Antibody Fv variants against a polymerase nucleotidyl transferase domain-containing protein

The target is a polymerase nucleotidyl transferase domain-containing protein, possibly a single domain of it. The site consists of a strand near the C-terminus, the loop that follows it and the surrounding helices. All structures and binding effects described here come from computational prediction, not from experiment.

Target sequence: MAAPVKNLTKDALSKVVTKIVEHFQPEKIILFGSHAWGEPTTYSDVDILVVMDVEGSLIRKEAEISRIARPKLVPMDIIVRTPEQIHYRLKIGDPFIQRIIREGEVLYERRVKEWVAKAEGDY

Starting Fv: VH: EVQLLESGGGLVQPGGSLRLSCAASGFTFSSLVMSWVRQAPGKGLEWVSSIIPAIDRTYYADSVKGRFTISRDNSKNTLYLQMNSLRAEDTAVYYCARKVRDPSQGGMRTIVWGQGTTVTVSS VL: QAVLTQPASLSASPGASASLTCTLRSGIRVEYSDIYWYQQKPGSPPQYLLRYLFDSLKQQGSGVPSRFSGSKDASANAGILLISGLQSEDEADYYCMILQFPDYVFGGGTKLTVL

Numbering runs sequentially along each chain and follows no antibody scheme. Binder residues are marked VH or VL, and unmarked residues are the target's. Each mutant is built on and compared with the parent, the best design up to that point.

In the starting model, CDR-L3 lies along the target strand from V106 to E109 and reaches R111. CDR-H2 meets the helix carrying L13, S14 and T18, CDR-H3 contacts W37 and R102 to G104, and CDR-L1 and CDR-L2 rest against H87, L90 and K91.

VH R57E changes a CDR-H2 arginine that lies against S14 and hydrogen bonds to its backbone, its side chain and T18. The predicted interaction loses a great deal of strength against the parent. The mutant cannot be placed reliably on the target. A likely cause is that glutamate, shorter and unable to donate hydrogen bonds, cannot serve these oxygen atoms as arginine does.

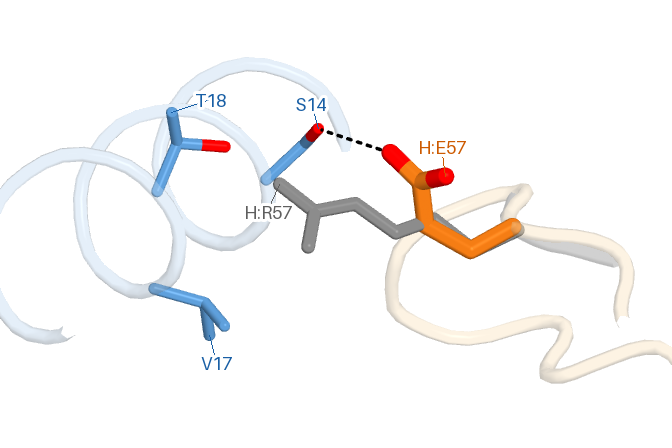
VH R57E beside target S14, V17 and T18, with the old side chain in gray, the new one in orange and target residues in blue. Throughout, dashed lines are the polar contacts of just the one model drawn; the discussion ignores those that don't recur across predictions.

VH G106R/VL D103L changes a CDR-H3 glycine that grazes E103 and a CDR-L3 aspartate that forms a salt bridge with R111. Introduce the pair and what you get is no real shift in predicted binding. Both new side chains make only faint contact, while VL L57 gains packing against I101. The salt bridge appears dispensable, although something else in the mutant could be offsetting its loss.

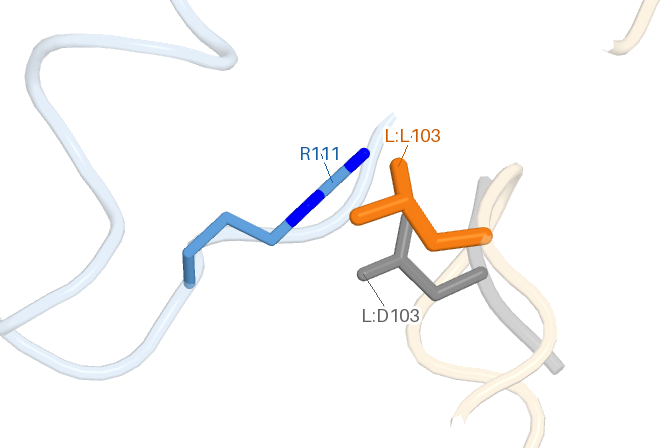
VL D103L beside target R111.

VH R101Y/VL L99K changes a CDR-H3 arginine that rests on W37 and hydrogen bonds to its backbone, along with a CDR-L3 leucine that brushes E109. In this binder, the pair reduces predicted binding. The modelled complex is too uncertain to give new contacts. Losing the arginine's hold on W37 is a plausible cause, but the lysine may share the blame.

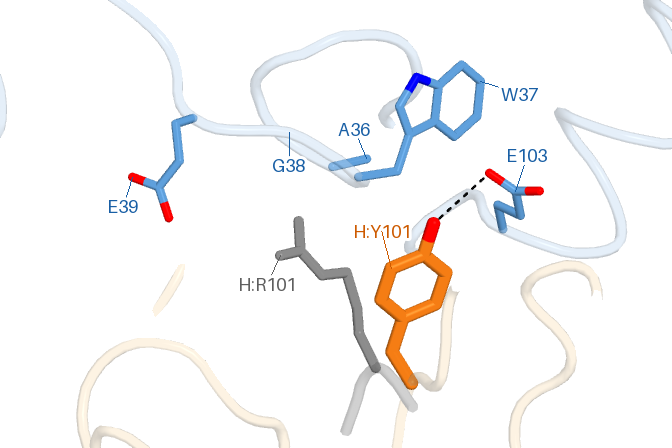
VH R101Y with target A36, W37, G38, E39 and E103.

VH V33L lengthens a CDR-H1 residue in slight contact with E105. The modelled interaction gains strength over the parent, and this mutant takes its place. The backbone of VH L33 now hydrogen bonds to E105, VH K99 forms a salt bridge with the same glutamate, and VL L57 packs against I101. Since the new bond comes from the backbone, the leucine probably helps by adjusting how the loop sits.

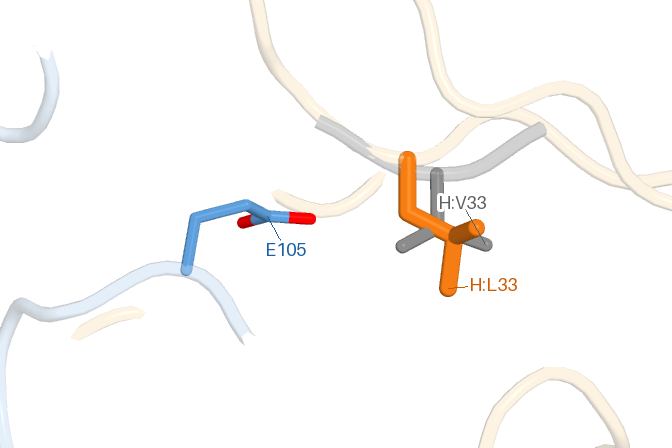
VH V33L beside target E105.

VH L32R/VL S56L changes a CDR-H1 leucine that just reaches E105 and a CDR-L2 serine that hydrogen bonds to Q98. Introduce both and the result is a steep decline in predicted binding, with no dependable model of the complex. Leucine cannot replace the serine's hydroxyl, and arginine may crowd CDR-H1 despite its favorable charge near E105. The two effects cannot be separated.

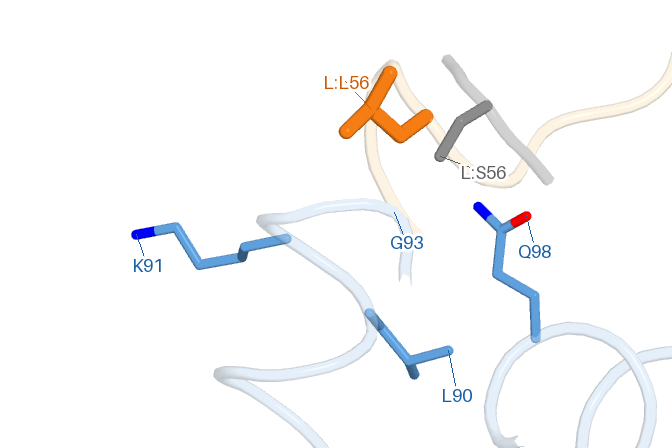
VL S56L with target L90, K91, G93 and Q98.

VH S31G/R57I changes a CDR-H1 serine that skims H35 and E105, together with the arginine bonded to S14 and T18. In this binder, the combination sharply reduces computed binding, and the position of the Fv becomes uncertain. An isoleucine side chain cannot hydrogen bond, which fits the result for VH R57E, though extra flexibility from the glycine may contribute.

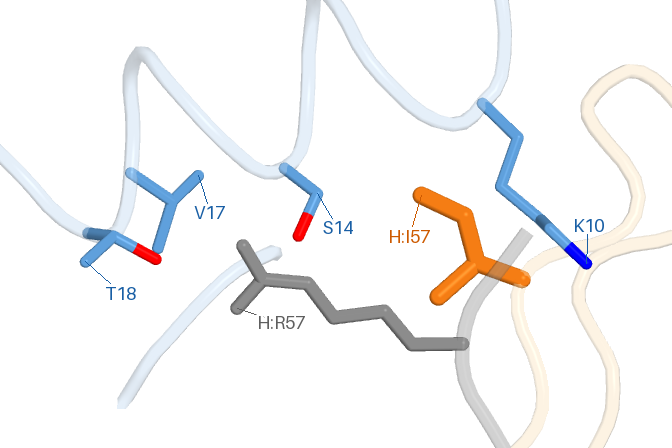
VH R57I with target K10, S14, V17 and T18.

VH A54M enlarges a CDR-H2 alanine that sits loosely among K10, L13, L31 and L107. The predicted interaction keeps about the strength of the parent, so the change is not retained. Methionine settles against the three leucines and VL V3 meets V112, but the salt bridge from VH K99 to E105 is lost. The hydrophobic patch seems to have spare room, and the gains and the loss may cancel.

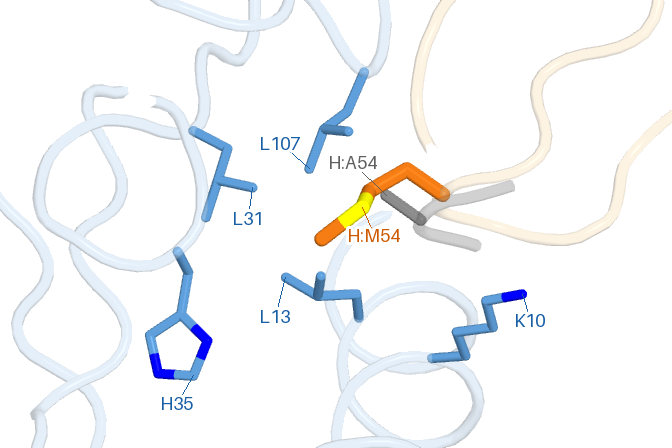
VH A54M among target K10, L13, L31, H35 and L107.

VH R57L changes only the arginine that hydrogen bonds to S14 and T18. Introduce it and what you get is a large decline in expected binding. Again no trustworthy arrangement emerges. Because an uncharged replacement also fails, the loss is better explained by missing hydrogen bonds and reach than by charge reversal alone.

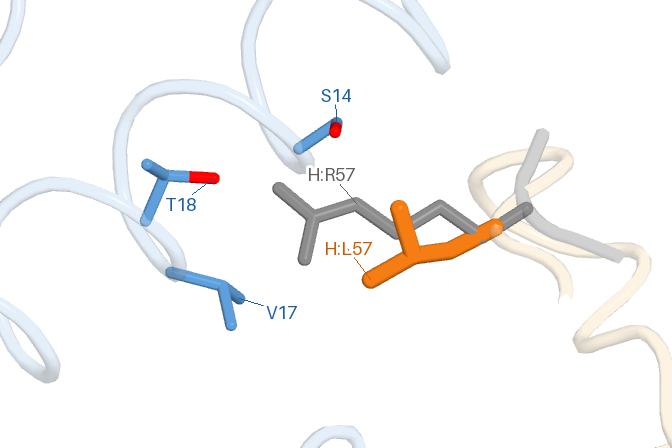
VH R57L beside target S14, V17 and T18.

VH L32N/A54N changes the leucine at the edge of E105 and the alanine that lightly contacts K10, L13, L31 and L107. In this binder, the two asparagines greatly reduce predicted binding. There is no reliable structure to inspect. A short polar side chain may be poorly suited to the target's leucine patch, or the CDR-H1 change may disturb its loop, and neither is tested alone.

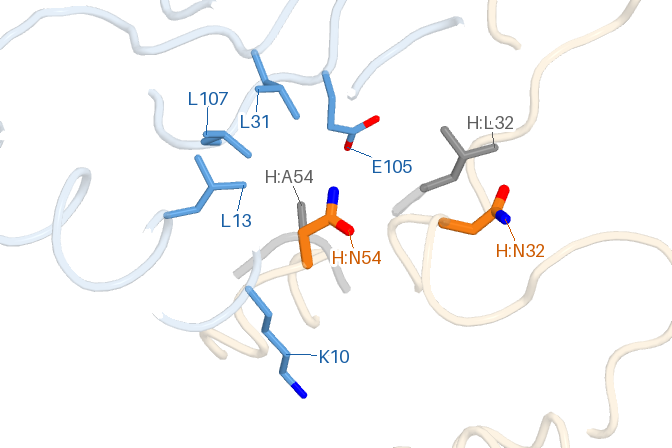
VH L32N/A54N with target K10, L13, L31, E105 and L107.

VH P53A removes a CDR-H2 proline in marginal contact with K10. The modelled interaction is about as strong as that of the parent, which stays in place. Alanine is just as marginal. E105 trades its salt bridge with VH K99 for one with VH R109, and VL F101 loses its backbone hydrogen bond to E109. The proline ring does not appear essential.

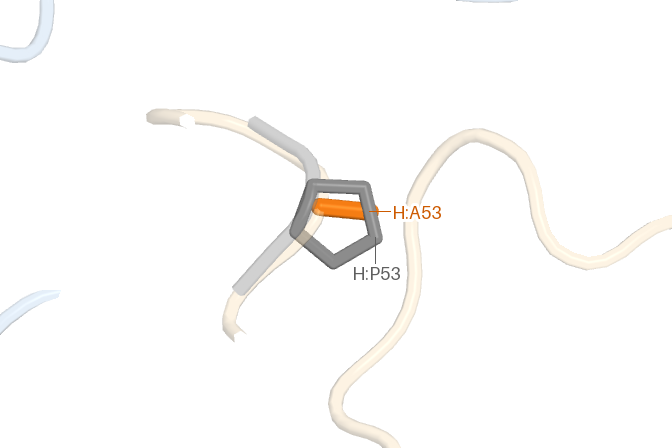
VH P53A, with no target residue near enough to be drawn.

VL F101V shrinks a CDR-L3 residue that lies across V106, L107 and Y108 and makes a backbone hydrogen bond to E109. Introduce it and you get a large improvement in predicted binding, making this the new parent. Valine keeps the backbone bond and packs only against V106. VH I52 gains contact with L107, while VH K99 loses its bridge to E105 and VL Q100 leaves V112. A compact, beta-branched residue favors an extended backbone and may seat the loop better along the strand, but the contacts alone do not explain so large a gain.

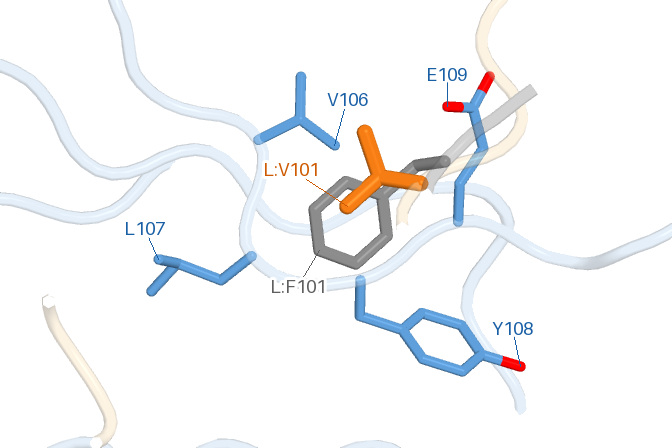
VL F101V along target V106, L107, Y108 and E109.

VL F54I changes a CDR-L2 phenylalanine that leans on H87 and L90. In this binder, it boosts predicted binding and is carried forward. Isoleucine keeps the contact with L90 and packs against K91 in place of H87. The smaller aliphatic group probably fits the leucine and the hydrocarbon part of the lysine better than a flat ring does.

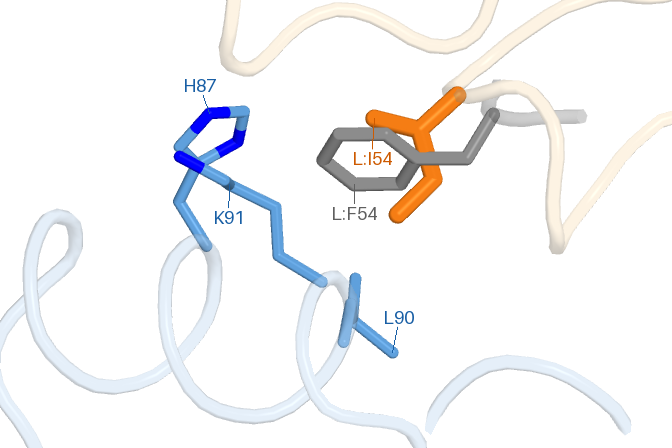
VL F54I beside target H87, L90 and K91.

VL S33Y enlarges a CDR-L1 serine that has no consistent contact with the target. The computed interaction roughly keeps the strength of the parent, and the serine stays. Tyrosine only brushes E109 and R110. VL V3 gains contact with V112, and VL S56 loses a hydrogen bond to the backbone of L90. The ring seems too peripheral to bury useful surface.

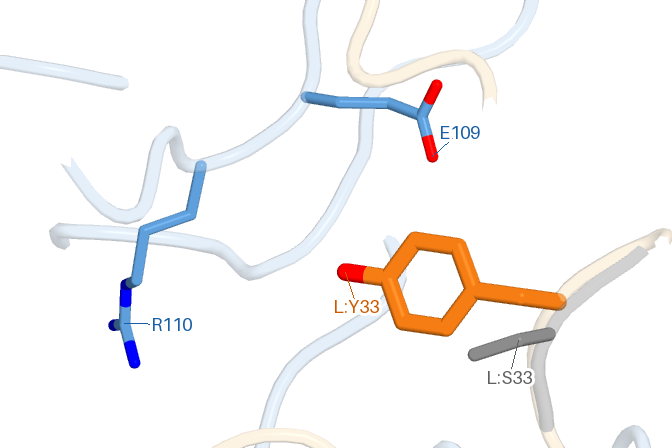
VL S33Y near target E109 and R110.

VH A54R changes the alanine that, in this parent, lightly touches K10, L13, L31, E105 and L107. Introduce it and there is no clear shift in predicted binding, so the parent stands. Arginine packs against the three leucines and E105, forms a salt bridge with E105 and hydrogen bonds to the backbone of H35. VL S56 also gains a bond to Q98. However, VH I52 and VH I55 both lose their packing against L107, and VH R109 loses its bond to the backbone of A36. The new contacts apparently come at the expense of existing ones.

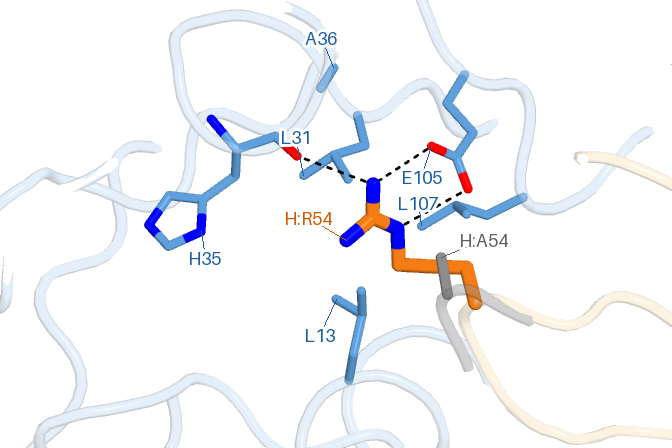
VH A54R among target L13, L31, H35, A36, E105 and L107.

VL S33Y/D103E changes the same non-contacting serine and the aspartate that lies against R111 in a salt bridge. In this binder, the pair does not appreciably alter modelled binding and is not kept. Glutamate preserves both interactions with R111, and tyrosine grazes E109. VL E31 gains contact with H87 and VL S56 moves its hydrogen bond from L90 to Q98, while VL I54 loses K91 and VH R109 loses A36. This looks like an even exchange, with either acid able to serve R111.

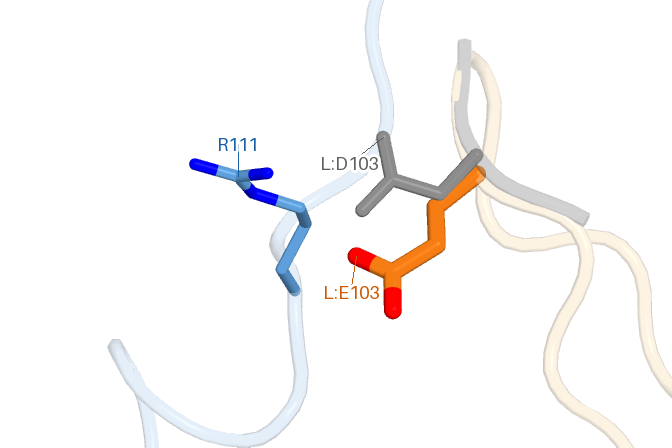
VL D103E beside target R111.

VH S31N changes a CDR-H1 serine on the fringe of E105. The predicted interaction stays near the strength of the parent, which is retained. Asparagine makes only glancing contact with K10 and E105, and VH R101 loses a salt bridge to E103. The position probably contributes little directly.

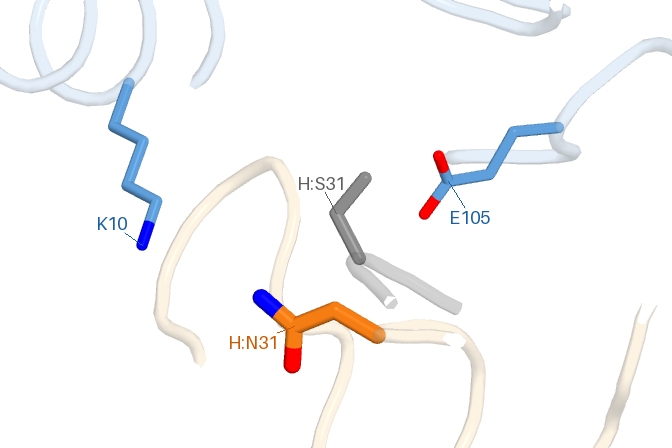
VH S31N near target K10 and E105.

VH L32G/VL D103E removes the leucine side chain bordering E105 and lengthens the aspartate paired with R111. Introduce the two and what you get is an improvement in predicted binding, so both are kept. Glycine still only skims E105, and glutamate holds the salt bridge without the earlier packing. VH R109 now packs against G104 and E105. Removing the leucine may let CDR-H3 settle closer. The neutral result for VL S33Y/D103E points toward the glycine, but no mutant isolates it.

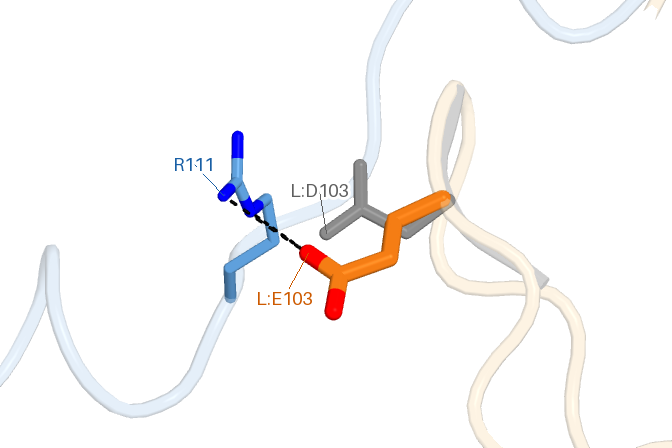
VL D103E with the target's R111.

The best design overall carries VH L32G/V33L and VL F54I/F101V/D103E. It is predicted to bind far better than the starting Fv, and its interface is modelled with confidence.

Final Fv: VH: EVQLLESGGGLVQPGGSLRLSCAASGFTFSSGLMSWVRQAPGKGLEWVSSIIPAIDRTYYADSVKGRFTISRDNSKNTLYLQMNSLRAEDTAVYYCARKVRDPSQGGMRTIVWGQGTTVTVSS VL: QAVLTQPASLSASPGASASLTCTLRSGIRVEYSDIYWYQQKPGSPPQYLLRYLIDSLKQQGSGVPSRFSGSKDASANAGILLISGLQSEDEADYYCMILQVPEYVFGGGTKLTVL

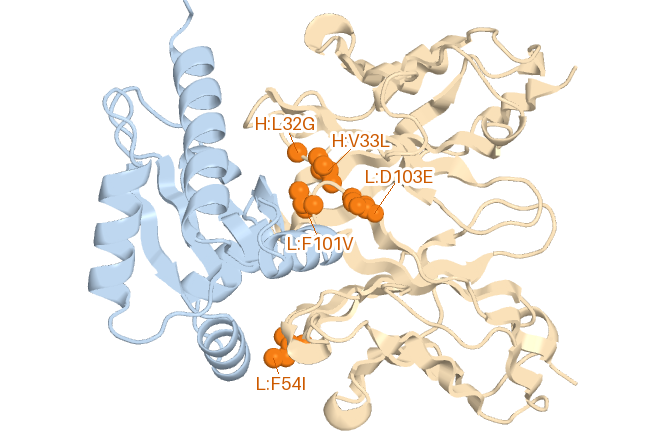
The whole final complex, with the target in pale blue, the binder in pale orange and the side chains that differ from the start as orange spheres.

Against this target, the predictions most consistently favor arginine at VH 57, hydrogen bonding to S14 and T18. Nearby, VH I52 and VH I55 provide hydrophobic cover for L107 and L13. In CDR-H3, the best model has VH R101 on W37 and E103, VH M108 on R102, and VH R109 bonded to the target backbone. Of these three, only VH R101 is varied, and only in a double mutant.

The predictions also favor compact, branched aliphatic residues over phenylalanine at two places: valine at VL 101, against V106 with its backbone bonded to E109, and isoleucine at VL 54, against L90 and K91. Leucine is preferred to valine at VH 33, beside E105. Glycine at VH 32 is favored together with glutamate at VL 103, although the salt bridge to R111 may be optional.

By the same predictions, the main thing to avoid is an acidic or aliphatic residue at VH 57. The pairs VH L32R/VL S56L, VH L32N/A54N and VH R101Y/VL L99K are also unfavorable. Larger side chains at VH 54 or VL 33 can add contacts without improving predicted binding, so the models seem to reward a close fit that preserves the key hydrogen bonds more than added bulk.